The target is a DUF2958 domain-containing protein from Alphaproteobacteria.

Target sequence: MLLSFELRTALRRNADLSRQRERDHYPVVKFFTPDASATWLFTELAPDGDTLFGLCDLGHGTPELGYASLGEIQALRGPRLLLVELDRSFRATKPLSEYAIDAWRHRRIVA

Starting minibinder sequence: NDEMDRKLTEEEFEEWAEEAFVVLGPFFRSLSERKARRILRLAAEKYTKRELYEFLAEVAAGQ

A model of the two together, with the target as the first chain:
Amino acid sequence: MLLSFELRTALRRNADLSRQRERDHYPVVKFFTPDASATWLFTELAPDGDTLFGLCDLGHGTPELGYASLGEIQALRGPRLLLVELDRSFRATKPLSEYAIDAWRHRRIVA
Amino acid sequence: NDEMDRKLTEEEFEEWAEEAFVVLGPFFRSLSERKARRILRLAAEKYTKRELYEFLAEVAAGQ
């Protein structure tokens, strides 16, 4: 289970705020593959409970800003069959746009 | 004060954003032009003209 109730609530609140006025939120969660090179940073969760918005790095040098499915991420298995994990130590230090700019320079998320 | 060490004006943002769409297009995943442009405006609110053009040059050189 990648999202606690508290994290889901924070992501949902950010999405609701963005509908009222576009904002540059700090990432709420970082997901990663323990047996591969993928990393995700998310700021928002849509009312459908599945559509996440953030920065997605699948380990191929093309970190992308956009939408991803929580269900798809939860179903992923790395080459050693490990699930995607929540980084419980992650604390964002800057807004998502700054993470994105940095990731595009380095061709990977640095978080 | 160096004019490169200040934020973009609105006219300068439009010019920079046109170049940014060309350079950064591959990094926007299923975003509408409106949403992508809003992200570019957020960046332009935080960084100076120098930083924004150096950033595009760095990304373009890495392609």
């Amino acid at each position: 289970m990648l999202l606690s109730f508290e994290l889901r609530t924070a992501l949902r609140r950010n999405a609701d705020l963005s509908r009222q006025r576009e904002r540059d939120h700090y990432p709420v969660v970082k997901f990663f593959t323990p047996d591969a090179s993928a990393t995700w940073l998310f700021t928002e969760l849509a009312p459908d409970g599945d559509t996440l918005f953030g920065l997605c790095d699948l380990g191929h040098g093309t970190p992308e800003l956009g939408y991803a499915s929580l269900g798809e991420i939860q179903a992923l298995r790395g080459p050693r069959l490990l699930l995607v994990e929540l980084d419980r130590s992650f604390r964002a230090t800057k807004p998502l746009s700054e993470y994105a700019i940095d990731a595009w320079r380095h061709r990977r998320i640095v978080a | 004060n160096d004019e490169m060490d200040r934020k973009l004006t609105e006219e300068e943002f439009e010019e920079w954003a046109e170049e940014a769409f060309v350079v950064l297009g591959p990094f926007f995943r299923s975003l509408s032009e409106r949403k992508a442009r809003r992200i570019l405006r957020l960046a332009a609110e935080k960084y100076t003209k120098r930083e924004l053009y150096e950033f595009l040059a760095e990304v373009a050189a890495g392609q």

Every structure and every effect on binding described here comes from computation, not experiment.

## Trial 1: Phe21→Met

Phe21, in the binder's first helix, makes no consistent contact with the target. Against the starting design, Phe21→Met is predicted to make a better binder, and this variant becomes the working design. Met21 has no consistent partner either, although binder Leu42 now rests against target Arg23. Any benefit is presumably indirect.

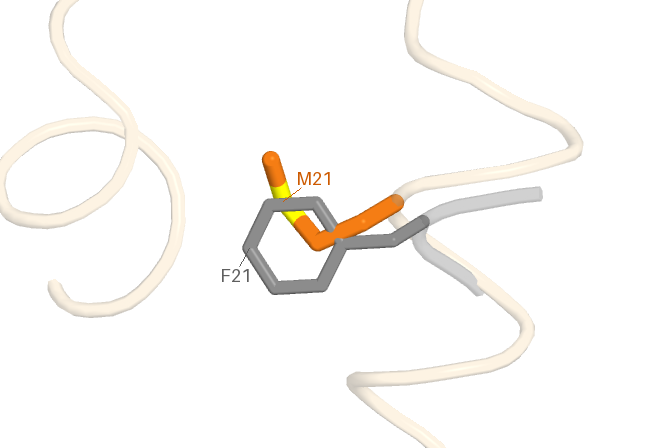
Phe21→Met, with the old side chain in gray and the new in orange; target residues, blue in the close-ups, are too distant to appear here. Here and below, any dashes link polar atoms that lie close in one sampled model; the text counts only contacts that most of the models share.

## Trial 2: Lys46→Arg

Lys46, in the binder's second helix, forms a salt bridge with target Asp24 and lies against Glu98. For the Lys46→Arg variant, predicted affinity holds steady, so lysine stays. Arginine pairs with both acidic residues and reaches target Pro95, but the extra charge pairing seems to be worth little here.

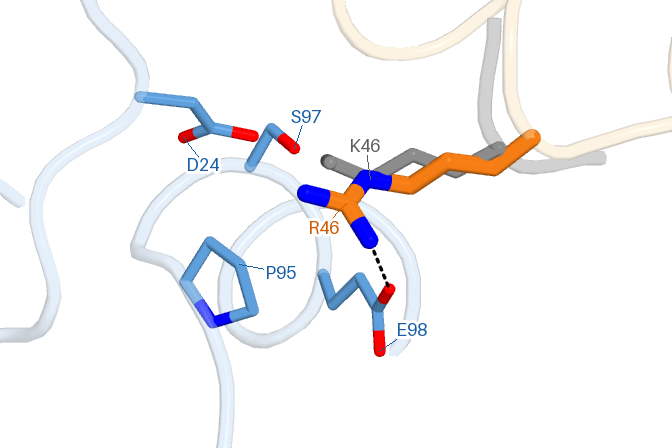
Lys46→Arg beside target Asp24, Pro95, Ser97 and Glu98.

## Trial 3: Lys35→Thr

Binder Lys35, also in helix 2, lies against target Phe53 and Glu22 and forms a salt bridge with the latter. With Lys35→Thr in place, modelled binding is far weaker than for the working design, and the mutation is dropped. Threonine holds neither partner. Binder Arg29 also loses its hydrogen bonds to target Tyr67, and binder Ile39 leaves target Phe53. Lysine probably supplies both a long aliphatic stem for the ring and a charge for the carboxylate, and short, neutral threonine offers neither.

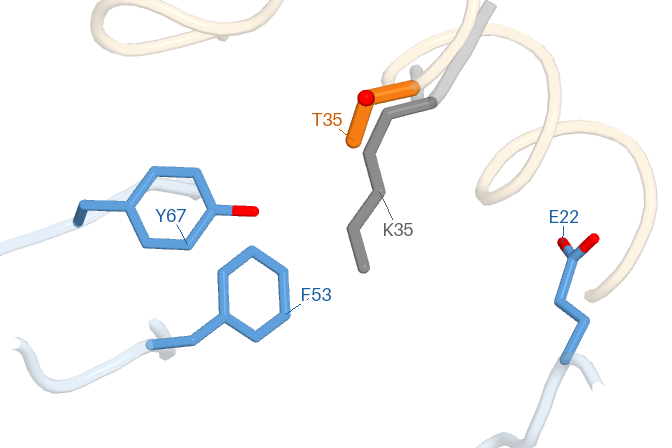
Lys35→Thr with target Glu22, Phe53 and Tyr67.

## Trial 4: Phe27→Leu and Lys35→Phe

Binder Phe27, in helix 1, sits among target Thr62, Pro63, Trp104 and Arg107, with a main-chain hydrogen bond to Leu65. Binder Lys35 engages target Glu22 and Phe53. Where Phe27→Leu and Lys35→Phe are made together, computed affinity falls steeply, and neither is kept. The binder can no longer be placed reliably on the target. Losing the lysine is a plausible cause, given trial 3, but the two effects cannot be separated.

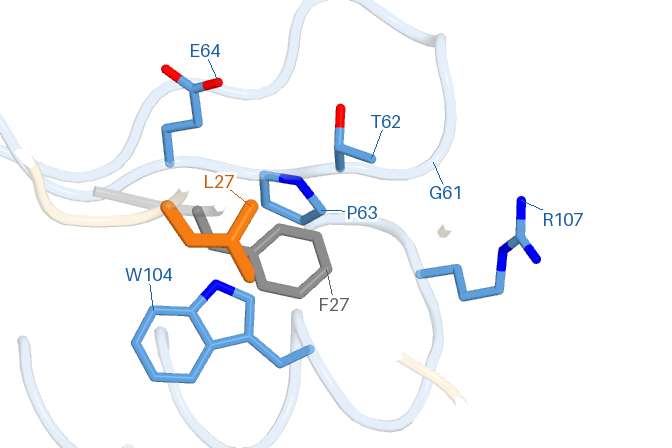
Phe27→Leu with target Thr62, Pro63, Trp104 and Arg107.

## Trial 5: Lys46→Gly

This mutation removes the binder side chain that meets target Asp24 and Glu98. As a result of Lys46→Gly, predicted affinity is neither gained nor lost, and the working design stands. Glycine only grazes Glu98 and the salt bridge is gone. Elsewhere, binder Phe28 gains target Leu65, while binder Arg29 loses its main-chain bond to target Tyr67. With arginine and glycine both tolerated, the charge at position 46 looks dispensable.

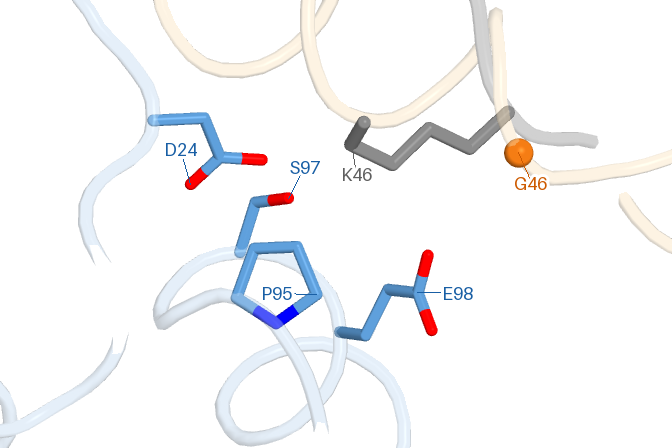
Lys46→Gly near target Asp24, Pro95, Ser97 and Glu98.

## Trial 6: Phe28→Asn and Glu58→Tyr

In the binder, Phe28 of helix 1 leans on target Trp104, and Glu58 of helix 3 forms a salt bridge with target Arg105. Against the working design, Phe28→Asn with Glu58→Tyr is predicted to leave a much poorer binder, and both are discarded. No dependable bound arrangement emerges. A polar amide beside the tryptophan could be costly, as could the loss of the charge pair, but this trial cannot distinguish them.

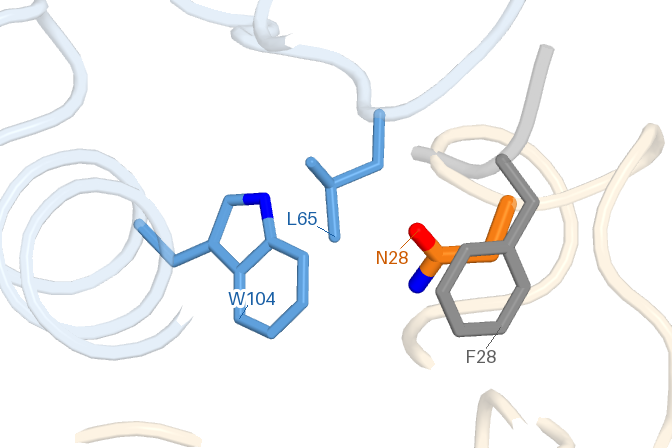
Phe28→Asn with target Leu65 and Trp104.

## Trial 7: Tyr47→Asn

Tyr47, in the loop between binder helices 2 and 3, touches target Ile101. For the Tyr47→Asn variant, computed affinity is essentially level, and tyrosine is retained. Asparagine finds no lasting partner, and helix 2 redistributes its contacts: binder Arg38 replaces Lys35 in the salt bridge to target Glu22, and binder Ile39 trades target Phe53 for Ser97 and Trp104. Such gains may offset the losses.

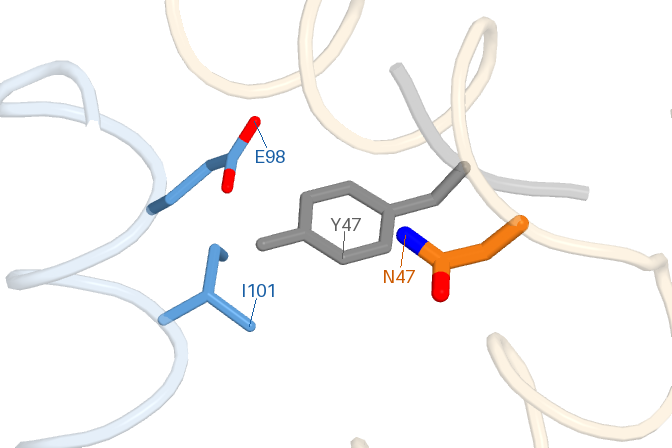
Tyr47→Asn near target Glu98 and Ile101.

## Trial 8: Gly62→Trp

Gly62, at the end of binder helix 3, hydrogen-bonds through its backbone to target Arg107. With Gly62→Trp in place, predicted binding is about the same as for the working design, which keeps glycine. The indole lies against Arg107 in place of the hydrogen bond, and binder Arg29 and Arg38 gain contacts with target Tyr67 and Glu22, respectively. It appears to be an even exchange.

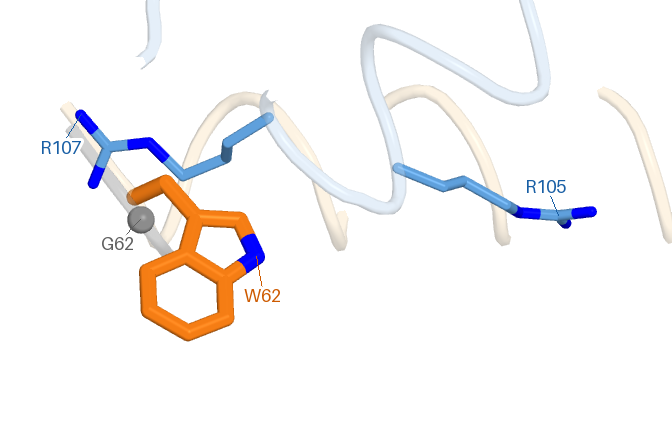
Gly62→Trp beside target Arg105 and Arg107.

## Trial 9: Glu51→Trp

Binder Glu51, in helix 3, only brushes target Arg105. Where Glu51→Trp is made, modelled affinity is preserved, and the mutation is not carried forward. Tryptophan reaches both Ile101 and Arg105 on the target, so simply covering more of this helix seems insufficient.

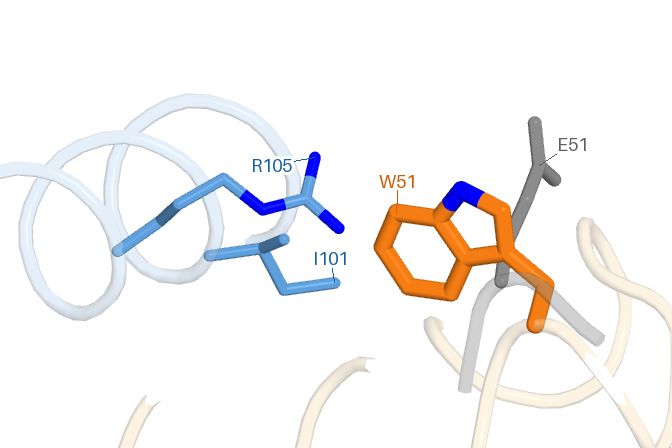
Glu51→Trp with target Ile101 and Arg105.

## Trial 10: Arg29→Met

Arg29, in the loop after binder helix 1, runs along a target strand, forming a salt bridge with Glu64 and hydrogen bonds to the backbone of Leu65 and Tyr67. As a result of Arg29→Met, a great deal of predicted affinity is lost, so arginine stays. Methionine still touches Glu64, but those polar interactions all vanish, and binder Ile39 leaves target Phe53. A neutral side chain cannot pair with the carboxylate, which probably loosens the loop's hold on the strand.

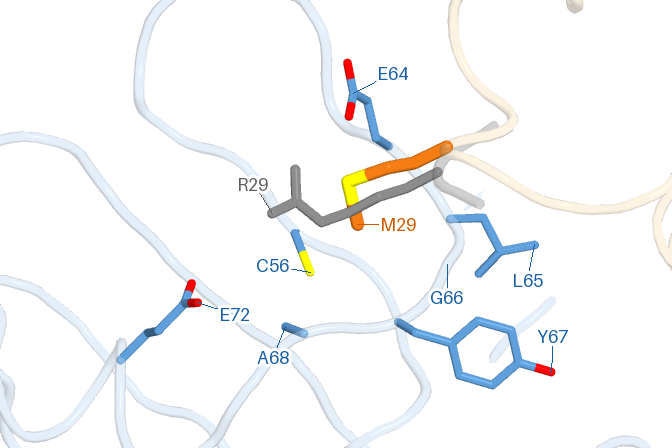
Arg29→Met alongside target Glu64, Leu65, Gly66 and Tyr67.

## Trial 11: Ile39→Tyr

Binder Ile39, in helix 2, meets a hydrophobic patch formed by target Phe53 and Leu65. Against the working design, Ile39→Tyr is predicted to leave binding unchanged, and it is not adopted. Tyrosine keeps both partners and extends to target Leu96, while binder Phe28 picks up target Leu65. The patch apparently has room for a ring without needing one.

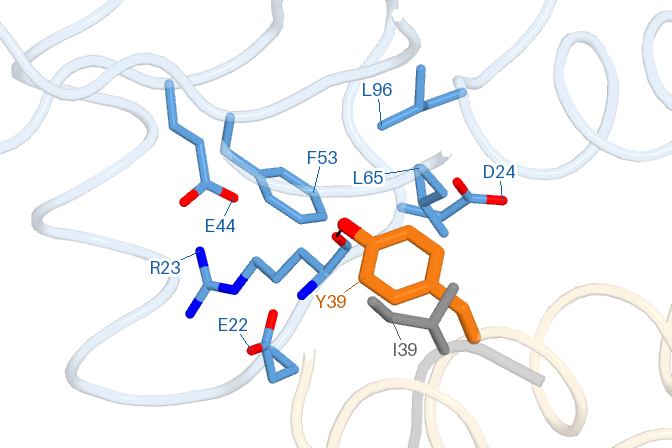
Ile39→Tyr with target Phe53, Leu65 and Leu96.

## Trial 12: Glu51→Asp and Val59→Tyr

Both positions are in binder helix 3, where Glu51 skims target Arg105 and Val59 rests on target Trp104. For the variant carrying Glu51→Asp and Val59→Tyr, computed affinity declines sharply, and both are rejected. Asp51 has no stable contact, Tyr59 hardly reaches Trp104, and the binder shifts on the target. Its Phe27 leaves target Thr62 and meets Leu55, Leu65 and Ala100, while its Arg29 loses contacts with the strand. Tyrosine may be too bulky for the valine's place, though neither mutation is tested alone.

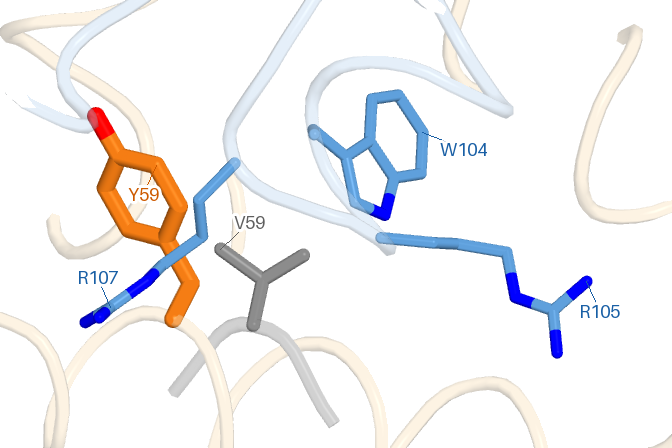
Val59→Tyr near target Trp104, Arg105 and Arg107.

## Trial 13: Phe28→Leu

Binder Phe28 sets its ring against target Trp104. With Phe28→Leu in place, predicted binding is stronger than for the working design, and the mutation is carried forward. Leucine keeps the tryptophan contact, and the adjoining loop changes its grip: binder Ser30 now hydrogen-bonds to target Glu64, while binder Arg29 gives up its bonds to target Leu65 and Tyr67. Binder Arg38 also gains a salt bridge with target Glu22. A smaller hydrophobic side chain may let the loop settle better. The result also suggests that lost backbone bonds alone do not explain trial 10.

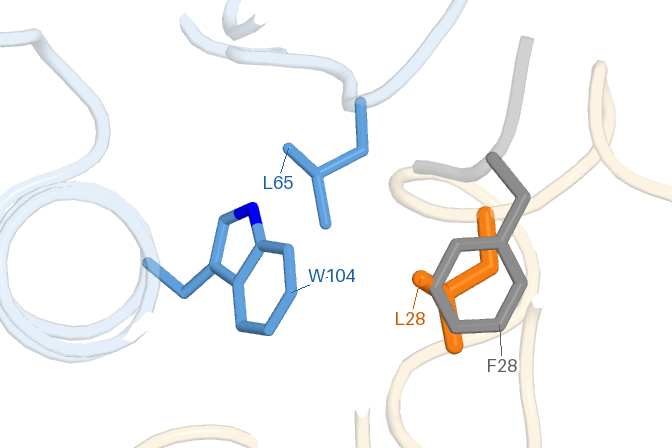
Phe28→Leu with target Leu65 and Trp104.

## Trial 14: Phe55→Met

Phe55, in binder helix 3, spans Ile101, Trp104 and Arg105 on the target helix. Where Phe55→Met is made, modelled affinity drops, so phenylalanine remains. Methionine holds Ile101 and Arg105 but misses Trp104. Binder Ala43 loses target Ile101 and binder Arg38 its salt bridge, although binder Tyr47 gains target Glu98 and Ile101. The broad ring probably bridges this surface better than a narrow, flexible chain.

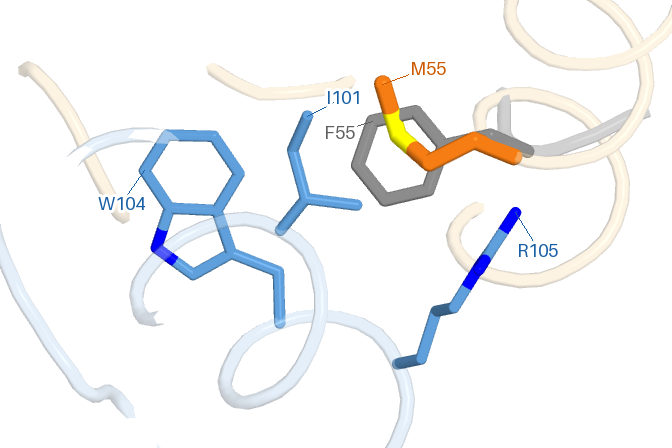
Phe55→Met with target Ile101, Trp104 and Arg105.

## Trial 15: Ile39→Tyr alongside Leu28

The mutation recurs in a binder that now carries Leu28, with Ile39 still on target Phe53 and Leu65. Ile39→Tyr brings neither gain nor loss in predicted affinity, and isoleucine stays. Tyrosine adds target Glu22 and Leu96, but binder Leu42 and Val59 lose target Arg23 and Trp104, respectively. Again, the extra bulk seems merely tolerated.

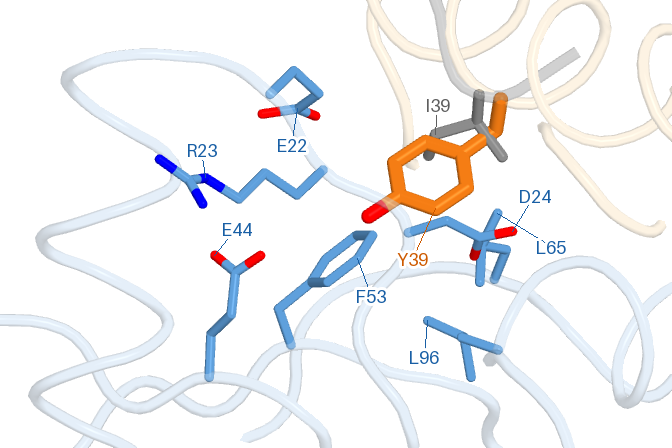
Ile39→Tyr among target Glu22, Phe53, Leu65 and Leu96.

## Trial 16: Phe27→Tyr and Ala43→Tyr

Binder Phe27 contacts target Thr62, Pro63, Trp104 and Arg107, while Ala43, in binder helix 2, touches target Ile101. Against the working design, Phe27→Tyr with Ala43→Tyr is predicted to give a poorer binder, and neither is kept. Tyr27 loses Arg107, and Tyr43 stays on Ile101. Binder Val59 comes off target Trp104, and binder Lys46 moves from target Pro95 and Glu98 toward Ser97. Either the added hydroxyl at 27 or the bulk at 43 could be disturbing the fit.

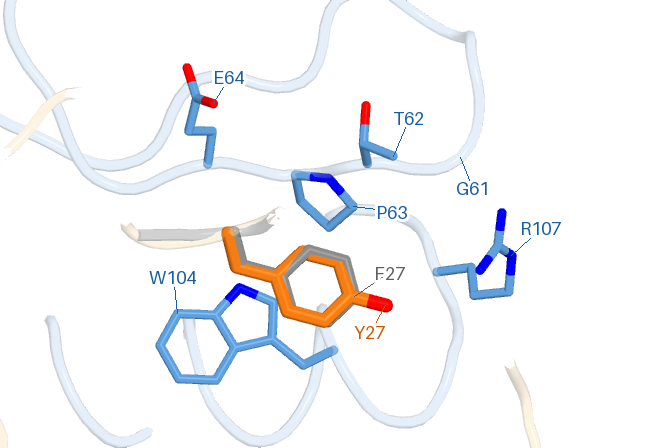
Phe27→Tyr with target Thr62, Pro63, Trp104 and Arg107.

## Trial 17: Arg34→Gly and Ala43→Ile

In binder helix 2, Arg34 has no regular target partner, and Ala43 touches target Ile101. For the variant with Arg34→Gly and Ala43→Ile, computed affinity improves, and both enter the working design. Gly34 is likewise unengaged, Ile43 stays on Ile101, and binder Lys46 loses target Pro95. Isoleucine may make a fuller hydrophobic contact than alanine, but the contacts show no clear cause, and the credit belongs to the pair.

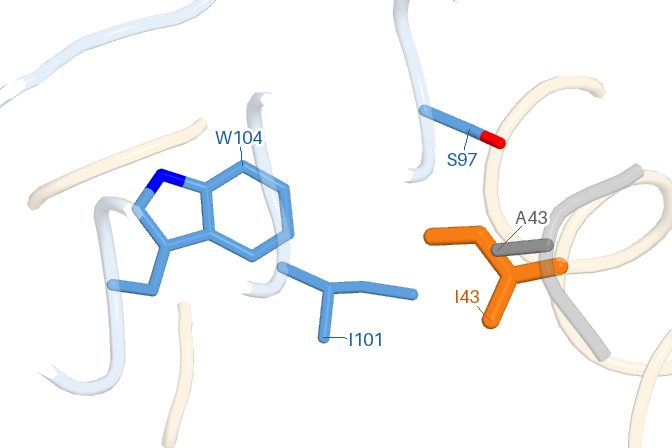
Ala43→Ile near target Ser97, Ile101 and Trp104.

## Trial 18: Phe27→Met

Binder Phe27 still lies among target Thr62, Pro63, Trp104 and Arg107. With Phe27→Met in place, predicted binding is about the same as for the working design, so phenylalanine stays. Methionine keeps only the Trp104 contact and the main-chain bond to target Leu65, suggesting that these are what matter most at this position.

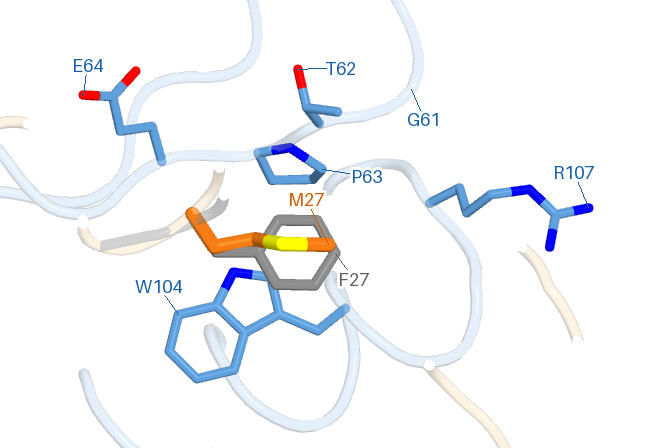
Phe27→Met with target Thr62, Pro63, Trp104 and Arg107.

## What the target wants from a binder

The best design overall is that of trial 17, which carries Phe21→Met, Phe28→Leu, Arg34→Gly and Ala43→Ile. It is predicted to bind far better than the start, with a confidently modelled interface.

Final sequence: NDEMDRKLTEEEFEEWAEEAMVVLGPFLRSLSEGKARRILRLIAEKYTKRELYEFLAEVAAGQ

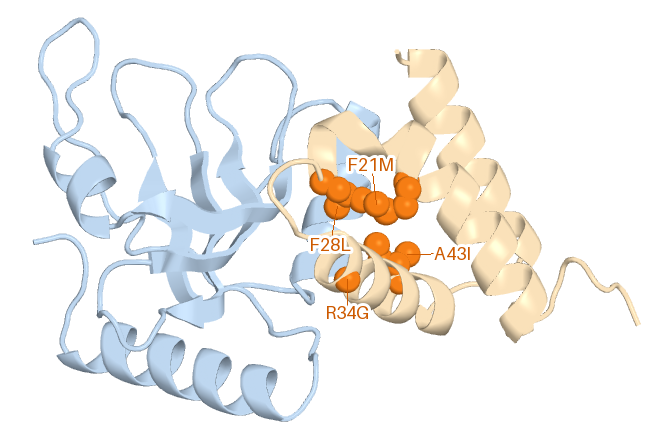
The final complex, with the target in pale blue, the binder in pale orange and the side chains that differ from the start as orange spheres.

The predictions favor a well-fitted hydrophobic surface around target Trp104 and Ile101. On the binder, that means phenylalanine or methionine at 27, leucine over phenylalanine at 28, and phenylalanine over methionine at 55. Leu24, Val59 and Ile43 complete this surface, though Leu24 is never varied and the other two change only in paired mutations.

They also favor long, positively charged side chains at binder positions 29, near target Glu64, and 35, against target Glu22 and Phe53. Methionine at 29 and threonine at 35 are the clearest substitutions to avoid, although Arg29 is tested only before its loop rearranges and is not among the final design's steady contacts.

Paired mutations counsel caution over a polar residue at 28, loss of the acid at 58, and tyrosine at 27, 43 or 59. Larger side chains at binder positions 39, 46, 51 and 62 make new contacts without improving predicted binding, so fit at the main hydrophobic and charged sites appears to matter more than added bulk.